Interviewer: What is the starting design, and how does it sit on its target, a bacterial thioredoxin-dependent peroxiredoxin?

The target sequence is MNLQTALNNFQAEFKEKVPAEAAATMERAANELLQEFEARNLIKIGDIAPDFTLADAVGNKISLKERLTKGAVILTFYRGGWCPYCNLELRAYQQLLPEIERLGASLIAVSPQTPDASLSTAEKNDLEFDVLSDVDLTAARTYGLVFELSQELKALYQQWGIDLPKNNGNNEWKLPVPGTFVIDQNGRIAASYINTDYTKRLEPKEAIAALQKLSHAAAV

The starting minibinder, 65 residues long, is LKFDYMDPTLEEGLEQLDKLERLLASGEMSKGAVRAHAFLLFYFHFIEMDDEKRQRVDAIFDGTK

The two are predicted to dock like this:
Amino acid sequence: MNLQTALNNFQAEFKEKVPAEAAATMERAANELLQEFEARNLIKIGDIAPDFTLADAVGNKISLKERLTKGAVILTFYRGGWCPYCNLELRAYQQLLPEIERLGASLIAVSPQTPDASLSTAEKNDLEFDVLSDVDLTAARTYGLVFELSQELKALYQQWGIDLPKNNGNNEWKLPVPGTFVIDQNGRIAASYINTDYTKRLEPKEAIAALQKLSHAAAV
Amino acid sequence: LKFDYMDPTLEEGLEQLDKLERLLASGEMSKGAVRAHAFLLFYFHFIEMDDEKRQRVDAIFDGTK
Repeated sequence: MNLQTALNNFQAEFKEKVPAEAAATMERAANELLQEFEARNLIKIGDIAPDFTLADAVGNKISLKERLTKGAVILTFYRGGWCPYCNLELRAYQQLLPEIERLGASLIAVSPQTPDASLSTAEKNDLEFDVLSDVDLTAARTYGLVFELSQELKALYQQWGIDLPKNNGNNEWKLPVPGTFVIDQNGRIAASYINTDYTKRLEPKEAIAALQKLSHAAAV
Repeated sequence: LKFDYMDPTLEEGLEQLDKLERLLASGEMSKGAVRAHAFLLFYFHFIEMDDEKRQRVDAIFDGTK
């Protein structure tokens, strides 16, 4: 079962079970975010990927530029381990990690979560790739992905017990729009997927296809 | 009655499911409130639920229509 099918199956069950007022609030927030991002100058194919150095769950510093000396990178920004769509995506990447590594690439997942919450996410999903904490959203901001929750969406999250300040270690109600990038060893974006609808994600096999295209071009 | 669904252990998640079933059966909590809490349990923990837990959650949704 591919990732998009798993996401669609969960979303169908979610729509059946979610209270109608909450669904309406979420739909309004999604429409507002789509409008906000229409004017954004987002990272596109051919751009230089902004560099970062971020901590993993145990405090090791991971540099994007240093990692790129060893191979291409799949870079994915996600919302957190509290997000069911993020857990599905991360598990799908874990299933394909051996193929990513056979292509000489690595996978880096980045979220605004504290190192402790990032560790919990990695353990919950049995992840073996790098899971990094972007606590101040510094990396996500350089990729143009950061938004602030509307007041009514914040109120819904508070009602549901989604305590972003606690989970992310700051007093802000901000998240990244999910985005996935394939970055070549020259630091250029070879593939880019950004969608303000957080229920949609790049199919991991498409990221692998982009890696294969990079390998083929190098061999010719 | 408050439930903290965001970061429970598996054991805590099972206790919340047991509690919701008891509250529905006893009538101590309204069907609407039970359904709202069952939704949150489903939302945060579906990825960790086995078939038995999924069926129990579905039964709560059926019983709170």

Designer: Its second helix lies across a largely hydrophobic surface. Binder F39 and L40 meet target W160, while binder F42, Y43 and F46 cover the area around target F10, F14 and P84. Binder F44 and the loop residue M6 rest against target W82 and I162, and binder I47 and E48 reach target R91 and K124, respectively. The third helix brings R54, D58 and F61 alongside target E13 and K17. Every structure and binding verdict here comes from computation, not from measurement.

Interviewer: What happens in the first step, F44L+F46L?

Designer: Predicted affinity falls sharply. Binder F44 touches target W82 and I162, whereas L44 meets P84 instead. Binder F46 lies against target F10, P84 and L88, but L46 only grazes E13. The binder shifts, and its E48 leaves target K124. Leucine may be too small to replace one or both rings, though the pair can't tell us which. The start remains the working design.

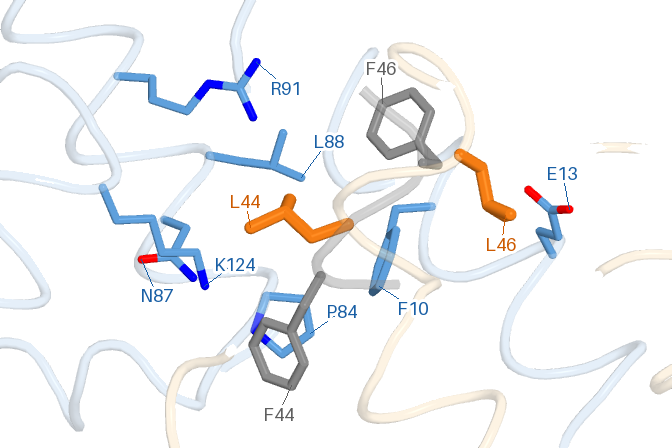
F44L+F46L near target F10, E13, P84, L88 and R91, with the old binder laid onto the new pose, old side chains gray, new ones orange and target residues blue. These views use one predicted model apiece and draw its polar contacts as dashes; the text follows the consensus of the predictions, so the two can differ.

Interviewer: And L40V+F44V?

Designer: Predicted binding is about the same, so neither mutation is kept. Binder V40 still touches target W160, and V44 retains target I162 while giving up W82. Elsewhere, binder I47 gains target K124 and binder F46 loses target P84. Position 44 can apparently manage without a ring, which casts suspicion on F46L in the previous step.

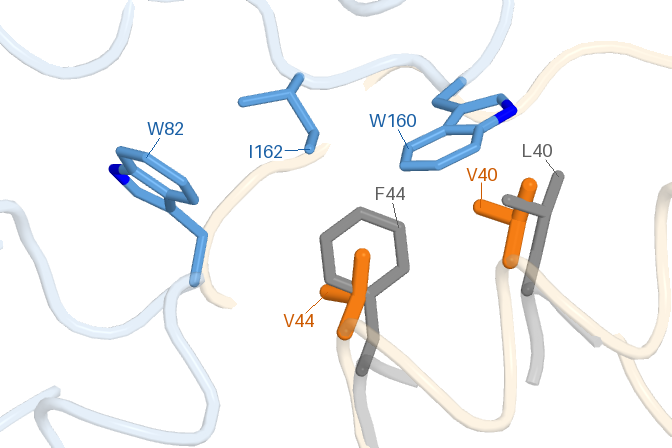
L40V+F44V with target W82, W160 and I162.

Interviewer: What does Y43G do?

Designer: It is strongly disfavored by the calculation and is dropped. Binder Y43 sits in the middle of the interface, against target F14 and P84. With glycine there, the binder can't be placed reliably, so there are no new contacts to describe. Glycine removes the side chain and tends to destabilize helices, and either effect could contribute.

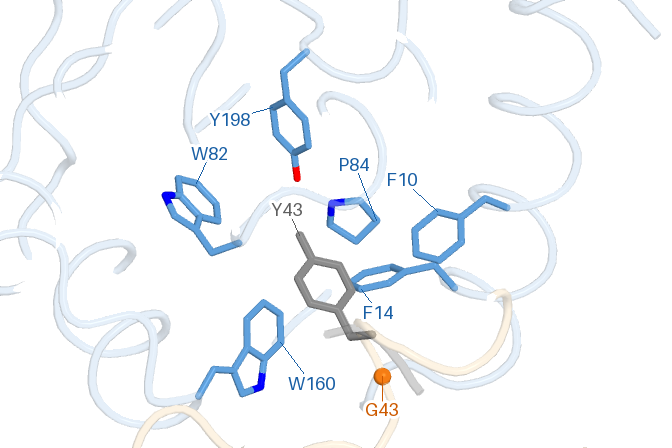
Y43G amid target F10, F14, W82, P84, W160 and Y198.

Interviewer: How does L40V+E48D fare?

Designer: Predicted affinity rises, and this becomes the working design. Binder V40 only brushes target W160, which leucine contacts more fully. Binder E48 rests against target K124, while the shorter D48 forms a salt bridge with target R91.

The neighbors adjust too. Binder Y43 gains target I162 as binder F44 loses it, binder I47 gains target F10, and binder F46 trades target P84 and L88 for E13. With paired mutations and so much repacking, no single change can take the credit.

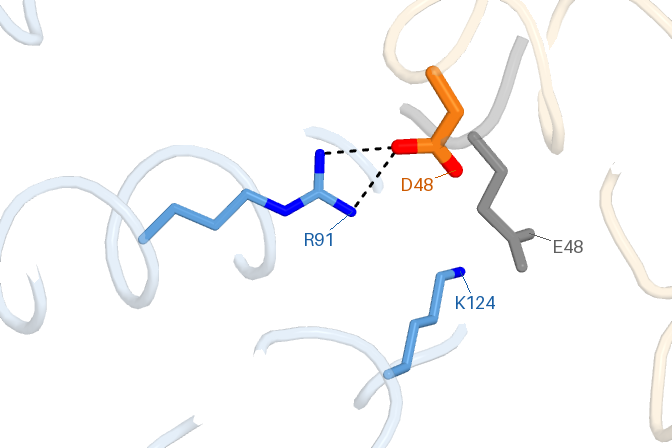
E48D with target R91 and K124.

Interviewer: From there, what about V40L+I47N?

Designer: Predicted binding is much weaker, and the working design stands. The restored binder L40 touches target F14 and W160, but the binder adopts a different pose. Its I47 nestles among target F10, P84, L88 and R91, whereas N47 finds no lasting contact. A small polar amide is plausibly a poor match for that mostly nonpolar patch, although this step doesn't isolate it.

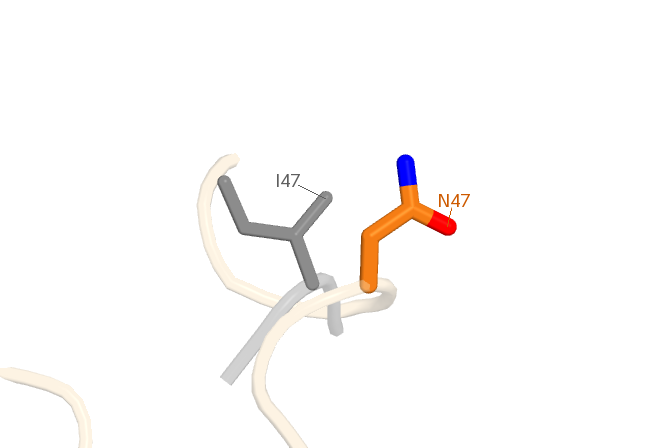
I47N, with the old binder laid onto the new pose and no target residue near enough to draw.

Interviewer: What comes of F46W?

Designer: It is expected to enhance affinity and is carried forward. In the working design, binder F46 touches target F10 and E13. Tryptophan keeps both and also reaches target K17. My inference is that a broad aromatic side chain with some polar character suits this spot, where a target ring lies beside the stems of charged residues.

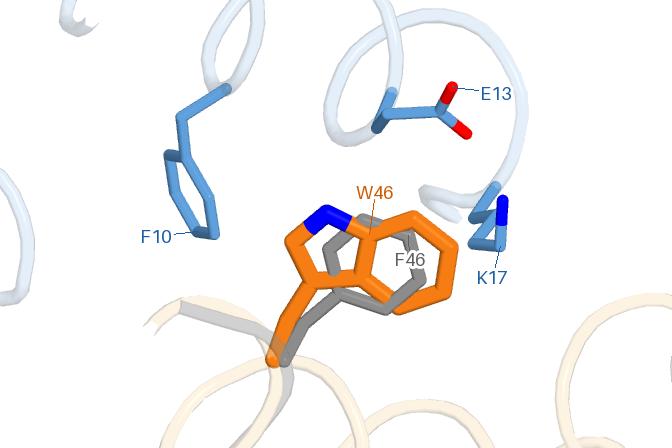
F46W beside target F10, E13 and K17.

Interviewer: And D18V, over in the binder's first helix?

Designer: Predicted affinity is essentially unchanged. Neither aspartate nor valine makes a persistent contact with the target from there, so removing the charge has little apparent bearing on the interface. The binder keeps D18.

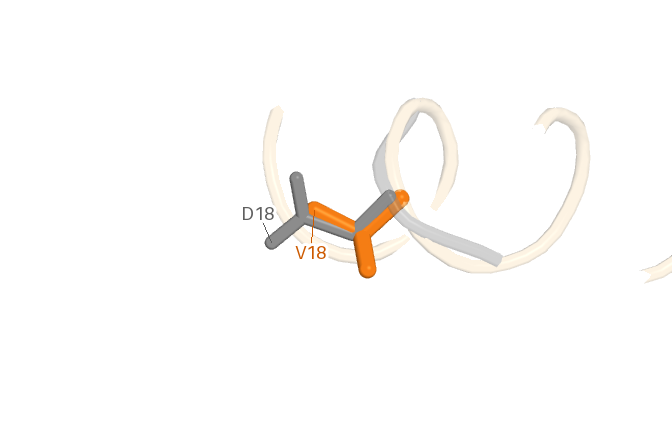
D18V, with no target residue close enough to show.

Interviewer: What about P8A, in the loop near the binder's N-terminus?

Designer: The calculation favors it, and it joins the working design. Neither proline nor alanine holds a contact with the target, but their surroundings change. Binder D7 gives up a hydrogen bond to target S120 and a salt bridge to K124, and binder D4 and D7 both pair with target K166. Binder M6 loses target N167, while binder F44 regains target I162. Proline restricts the backbone, so replacing it may let the loop settle into a more suitable position.

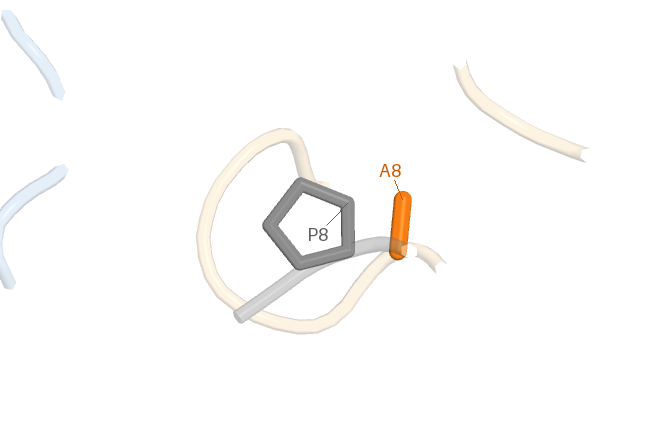
P8A, with no target residue within drawing range.

Interviewer: How does V40L do on its own?

Designer: Predicted binding holds level, so V40 stays. Both side chains now touch target W160, and with leucine the salt bridge from binder D4 to target K166 is lost. Either aliphatic residue seems to serve. That points toward E48D and I47N as the influential mutations in their earlier pairs, although the surrounding sequence is now different.

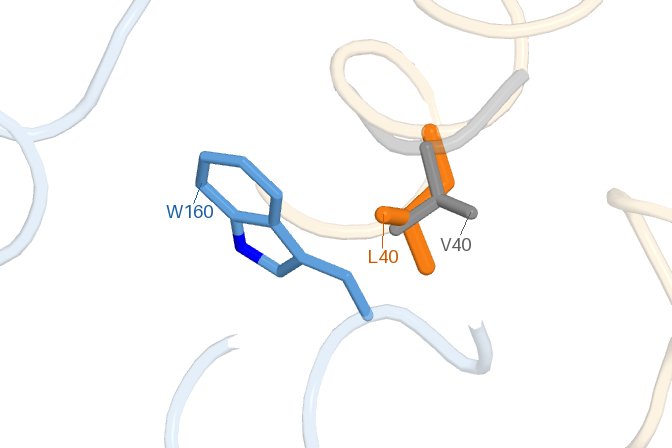
V40L next to target W160.

Interviewer: What is the result of I47M?

Designer: There is no appreciable change in predicted affinity, and isoleucine is retained. Binder I47 contacts target F10, P84, N87, L88 and R91, and methionine keeps N87, L88 and R91. Set beside the asparagine variant, this suggests that a sizable hydrophobic side chain matters more here than its exact shape.

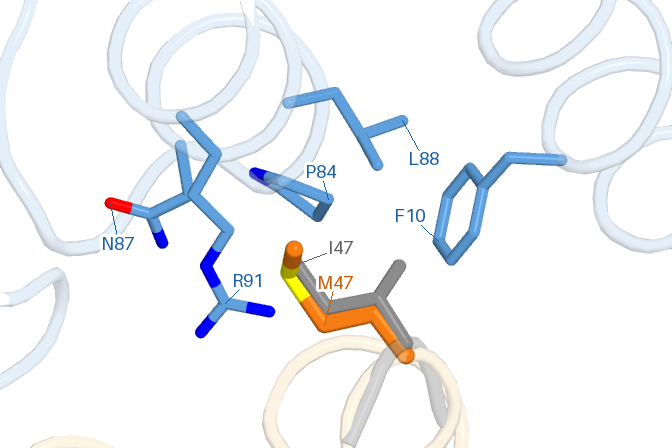
I47M among target F10, P84, N87, L88 and R91.

Interviewer: And F39N+Y43R?

Designer: That pair is expected to reduce affinity and is set aside. Binder F39 spreads across target F14, K17, V18, P19 and W160, while N39 merely skims K17, V18 and P19. Binder Y43 touches target F14, P84 and I162, while R43 leans on W160 instead. Both mutations put polar groups where rings cover nonpolar surface, which probably explains the loss, but their shares can't be separated.

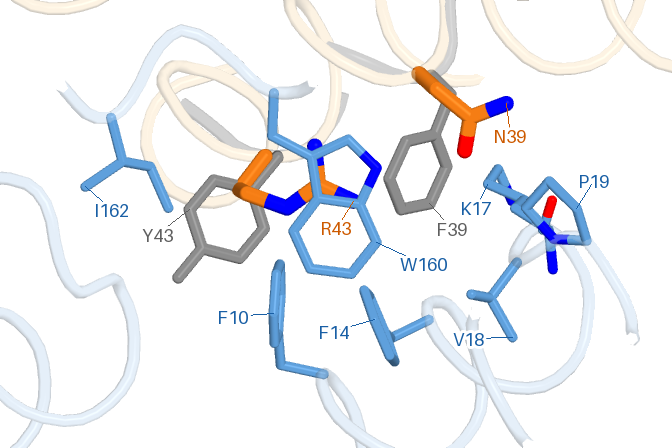
F39N+Y43R with target F10, F14, K17, V18, P19, W160 and I162.

Interviewer: Where does W46Y land?

Designer: About even with the working design in predicted binding, so W46 remains. Binder Y46 keeps target F10 and E13 but not K17, and binder D48 picks up a salt bridge with target K124. Reaching K17 from position 46 therefore looks dispensable, or the new bridge compensates. Like tryptophan, tyrosine offers a large ring with a polar group.

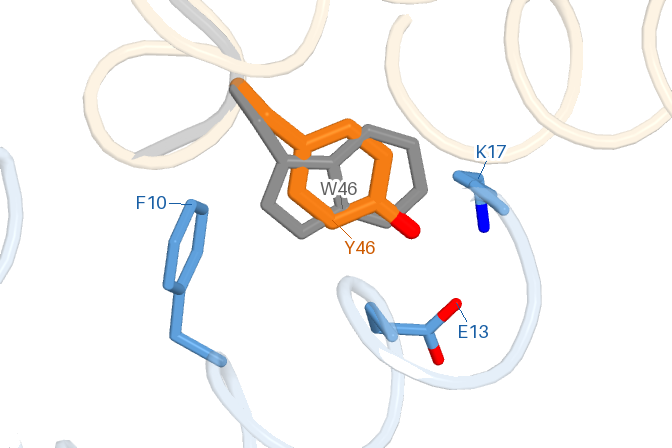
W46Y alongside target F10, E13 and K17.

Interviewer: What happens with Y43M?

Designer: The calculation has no clear preference, and tyrosine stays. Binder M43 retains target F14 and exchanges P84 and I162 for W160. So neither the ring nor the hydroxyl appears essential. What tyrosine and methionine share, and glycine lacks, is nonpolar bulk to set against target F14.

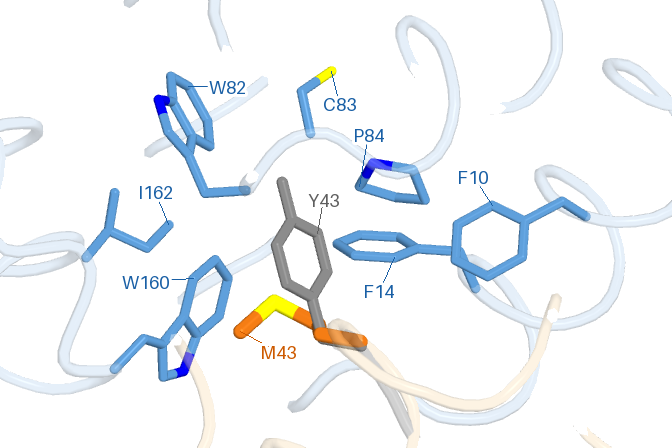
Y43M with target F10, F14, W82, C83, P84, W160 and I162.

Interviewer: And F61L, in the binder's third helix?

Designer: Predicted affinity hardly moves, and the mutation isn't adopted. Leucine lies against target K17, as phenylalanine does. The hydrocarbon stem of that lysine seems to accept either an aliphatic or an aromatic neighbor.

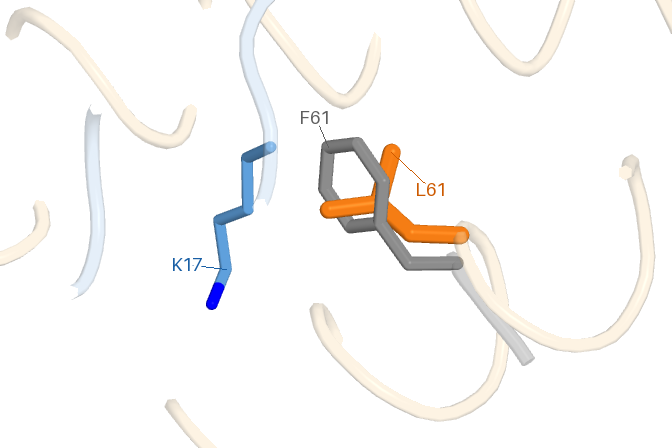
F61L beside target K17.

Interviewer: What does D48Q do?

Designer: It leaves predicted binding much as it is, so D48 is kept. The salt bridge from binder D48 to target R91 disappears, and the neutral Q48 rests against target K124, as the original glutamate does. This cautions against crediting the earlier gain to that salt bridge, since the design does about as well without it.

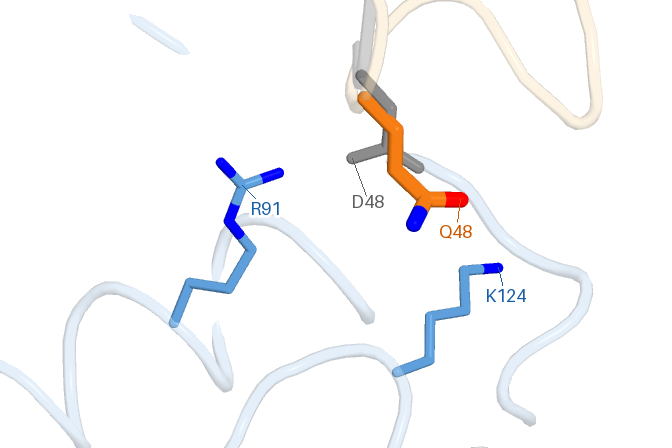
D48Q near target R91 and K124.

Interviewer: How about F39Y+F61Y?

Designer: Predicted affinity falls steeply, and both phenylalanines stay. Binder Y39 keeps target K17, V18, P19 and W160 but loses F14. Binder Y61 still touches target K17 and adds a hydrogen bond to its backbone, while binder W46 loses its contact with that lysine. A hydroxyl at position 39 may fit badly in hydrophobic surroundings, or Y61 may disturb the packing around target K17. Neither mutation is isolated, and these modest contact changes don't fully explain so large a drop.

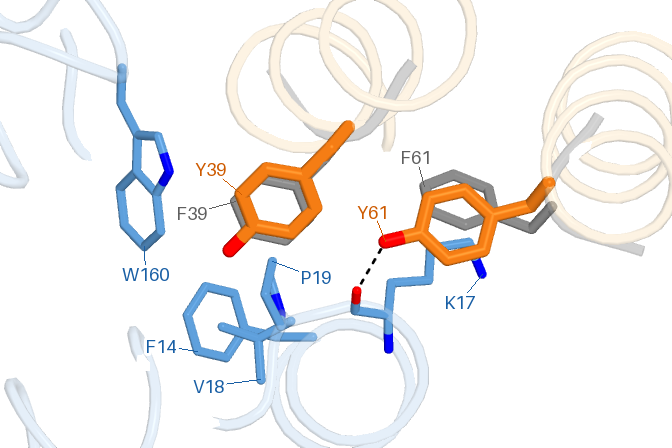
F39Y+F61Y with target F14, K17, V18, P19 and W160.

Interviewer: And D58A?

Designer: Predicted binding is comparable, so the working design is unchanged. Binder D58, in the third helix, forms a salt bridge with target K17 but also sits near the negative charge of target E13. Alanine makes no stable contact. Losing an attraction and a repulsion together may roughly cancel out.

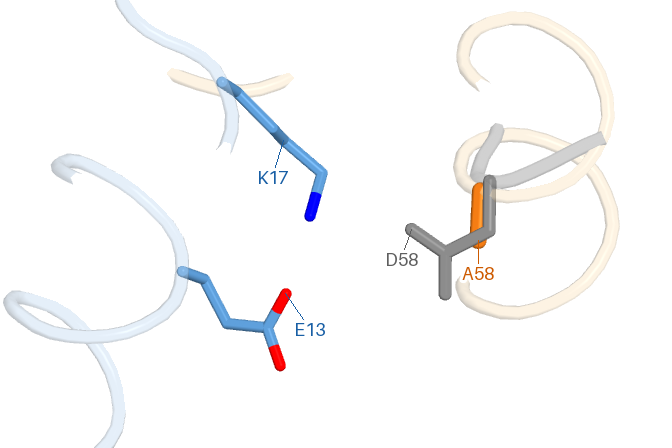
D58A near target E13 and K17.

Interviewer: Which design comes out best overall?

Designer: The one carrying P8A+L40V+F46W+E48D. Its predicted binding is much stronger than that of the start, and its interface is modelled with confidence.

Its sequence is LKFDYMDATLEEGLEQLDKLERLLASGEMSKGAVRAHAFVLFYFHWIDMDDEKRQRVDAIFDGTK

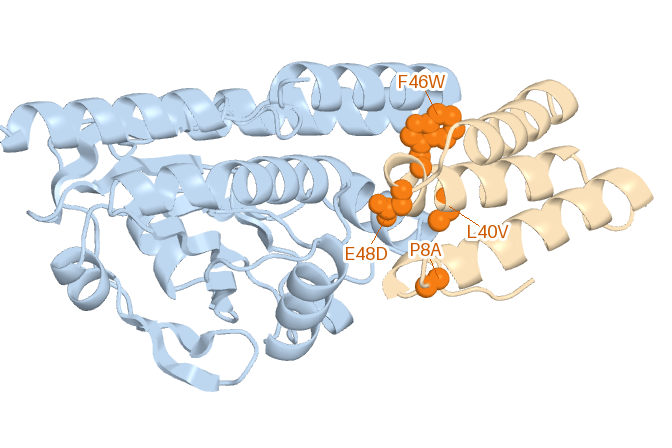
The whole final complex, with the target pale blue, the binder pale orange and side chains that differ from the start as orange spheres.

Interviewer: So what does this target want from a binder?

Designer: The predictions favor a helix that lays hydrophobic side chains over target F10, F14, P84, L88 and W160, with binder positions 39, 43, 46 and 47 appearing to carry the interface. They favor phenylalanine at 39, tyrosine or methionine at 43, tryptophan or tyrosine at 46, and isoleucine or methionine at 47. Binder F42 and M6 also contact the target, but no mutation tests them.

Binder positions 40, 44 and 61 seem to accept smaller hydrophobic residues. In the loop, alanine is favored over proline at 8, with the nearby aspartates facing target K166. The salt bridges from binder positions 48 and 58 each look optional.

The calculation disfavors glycine at 43, along with the variants that put leucine at both 44 and 46, asparagine at 47, or asparagine at 39 with arginine at 43. Even tyrosine at both 39 and 61 is strongly disfavored, so an added hydrogen bond is no guarantee of stronger predicted binding.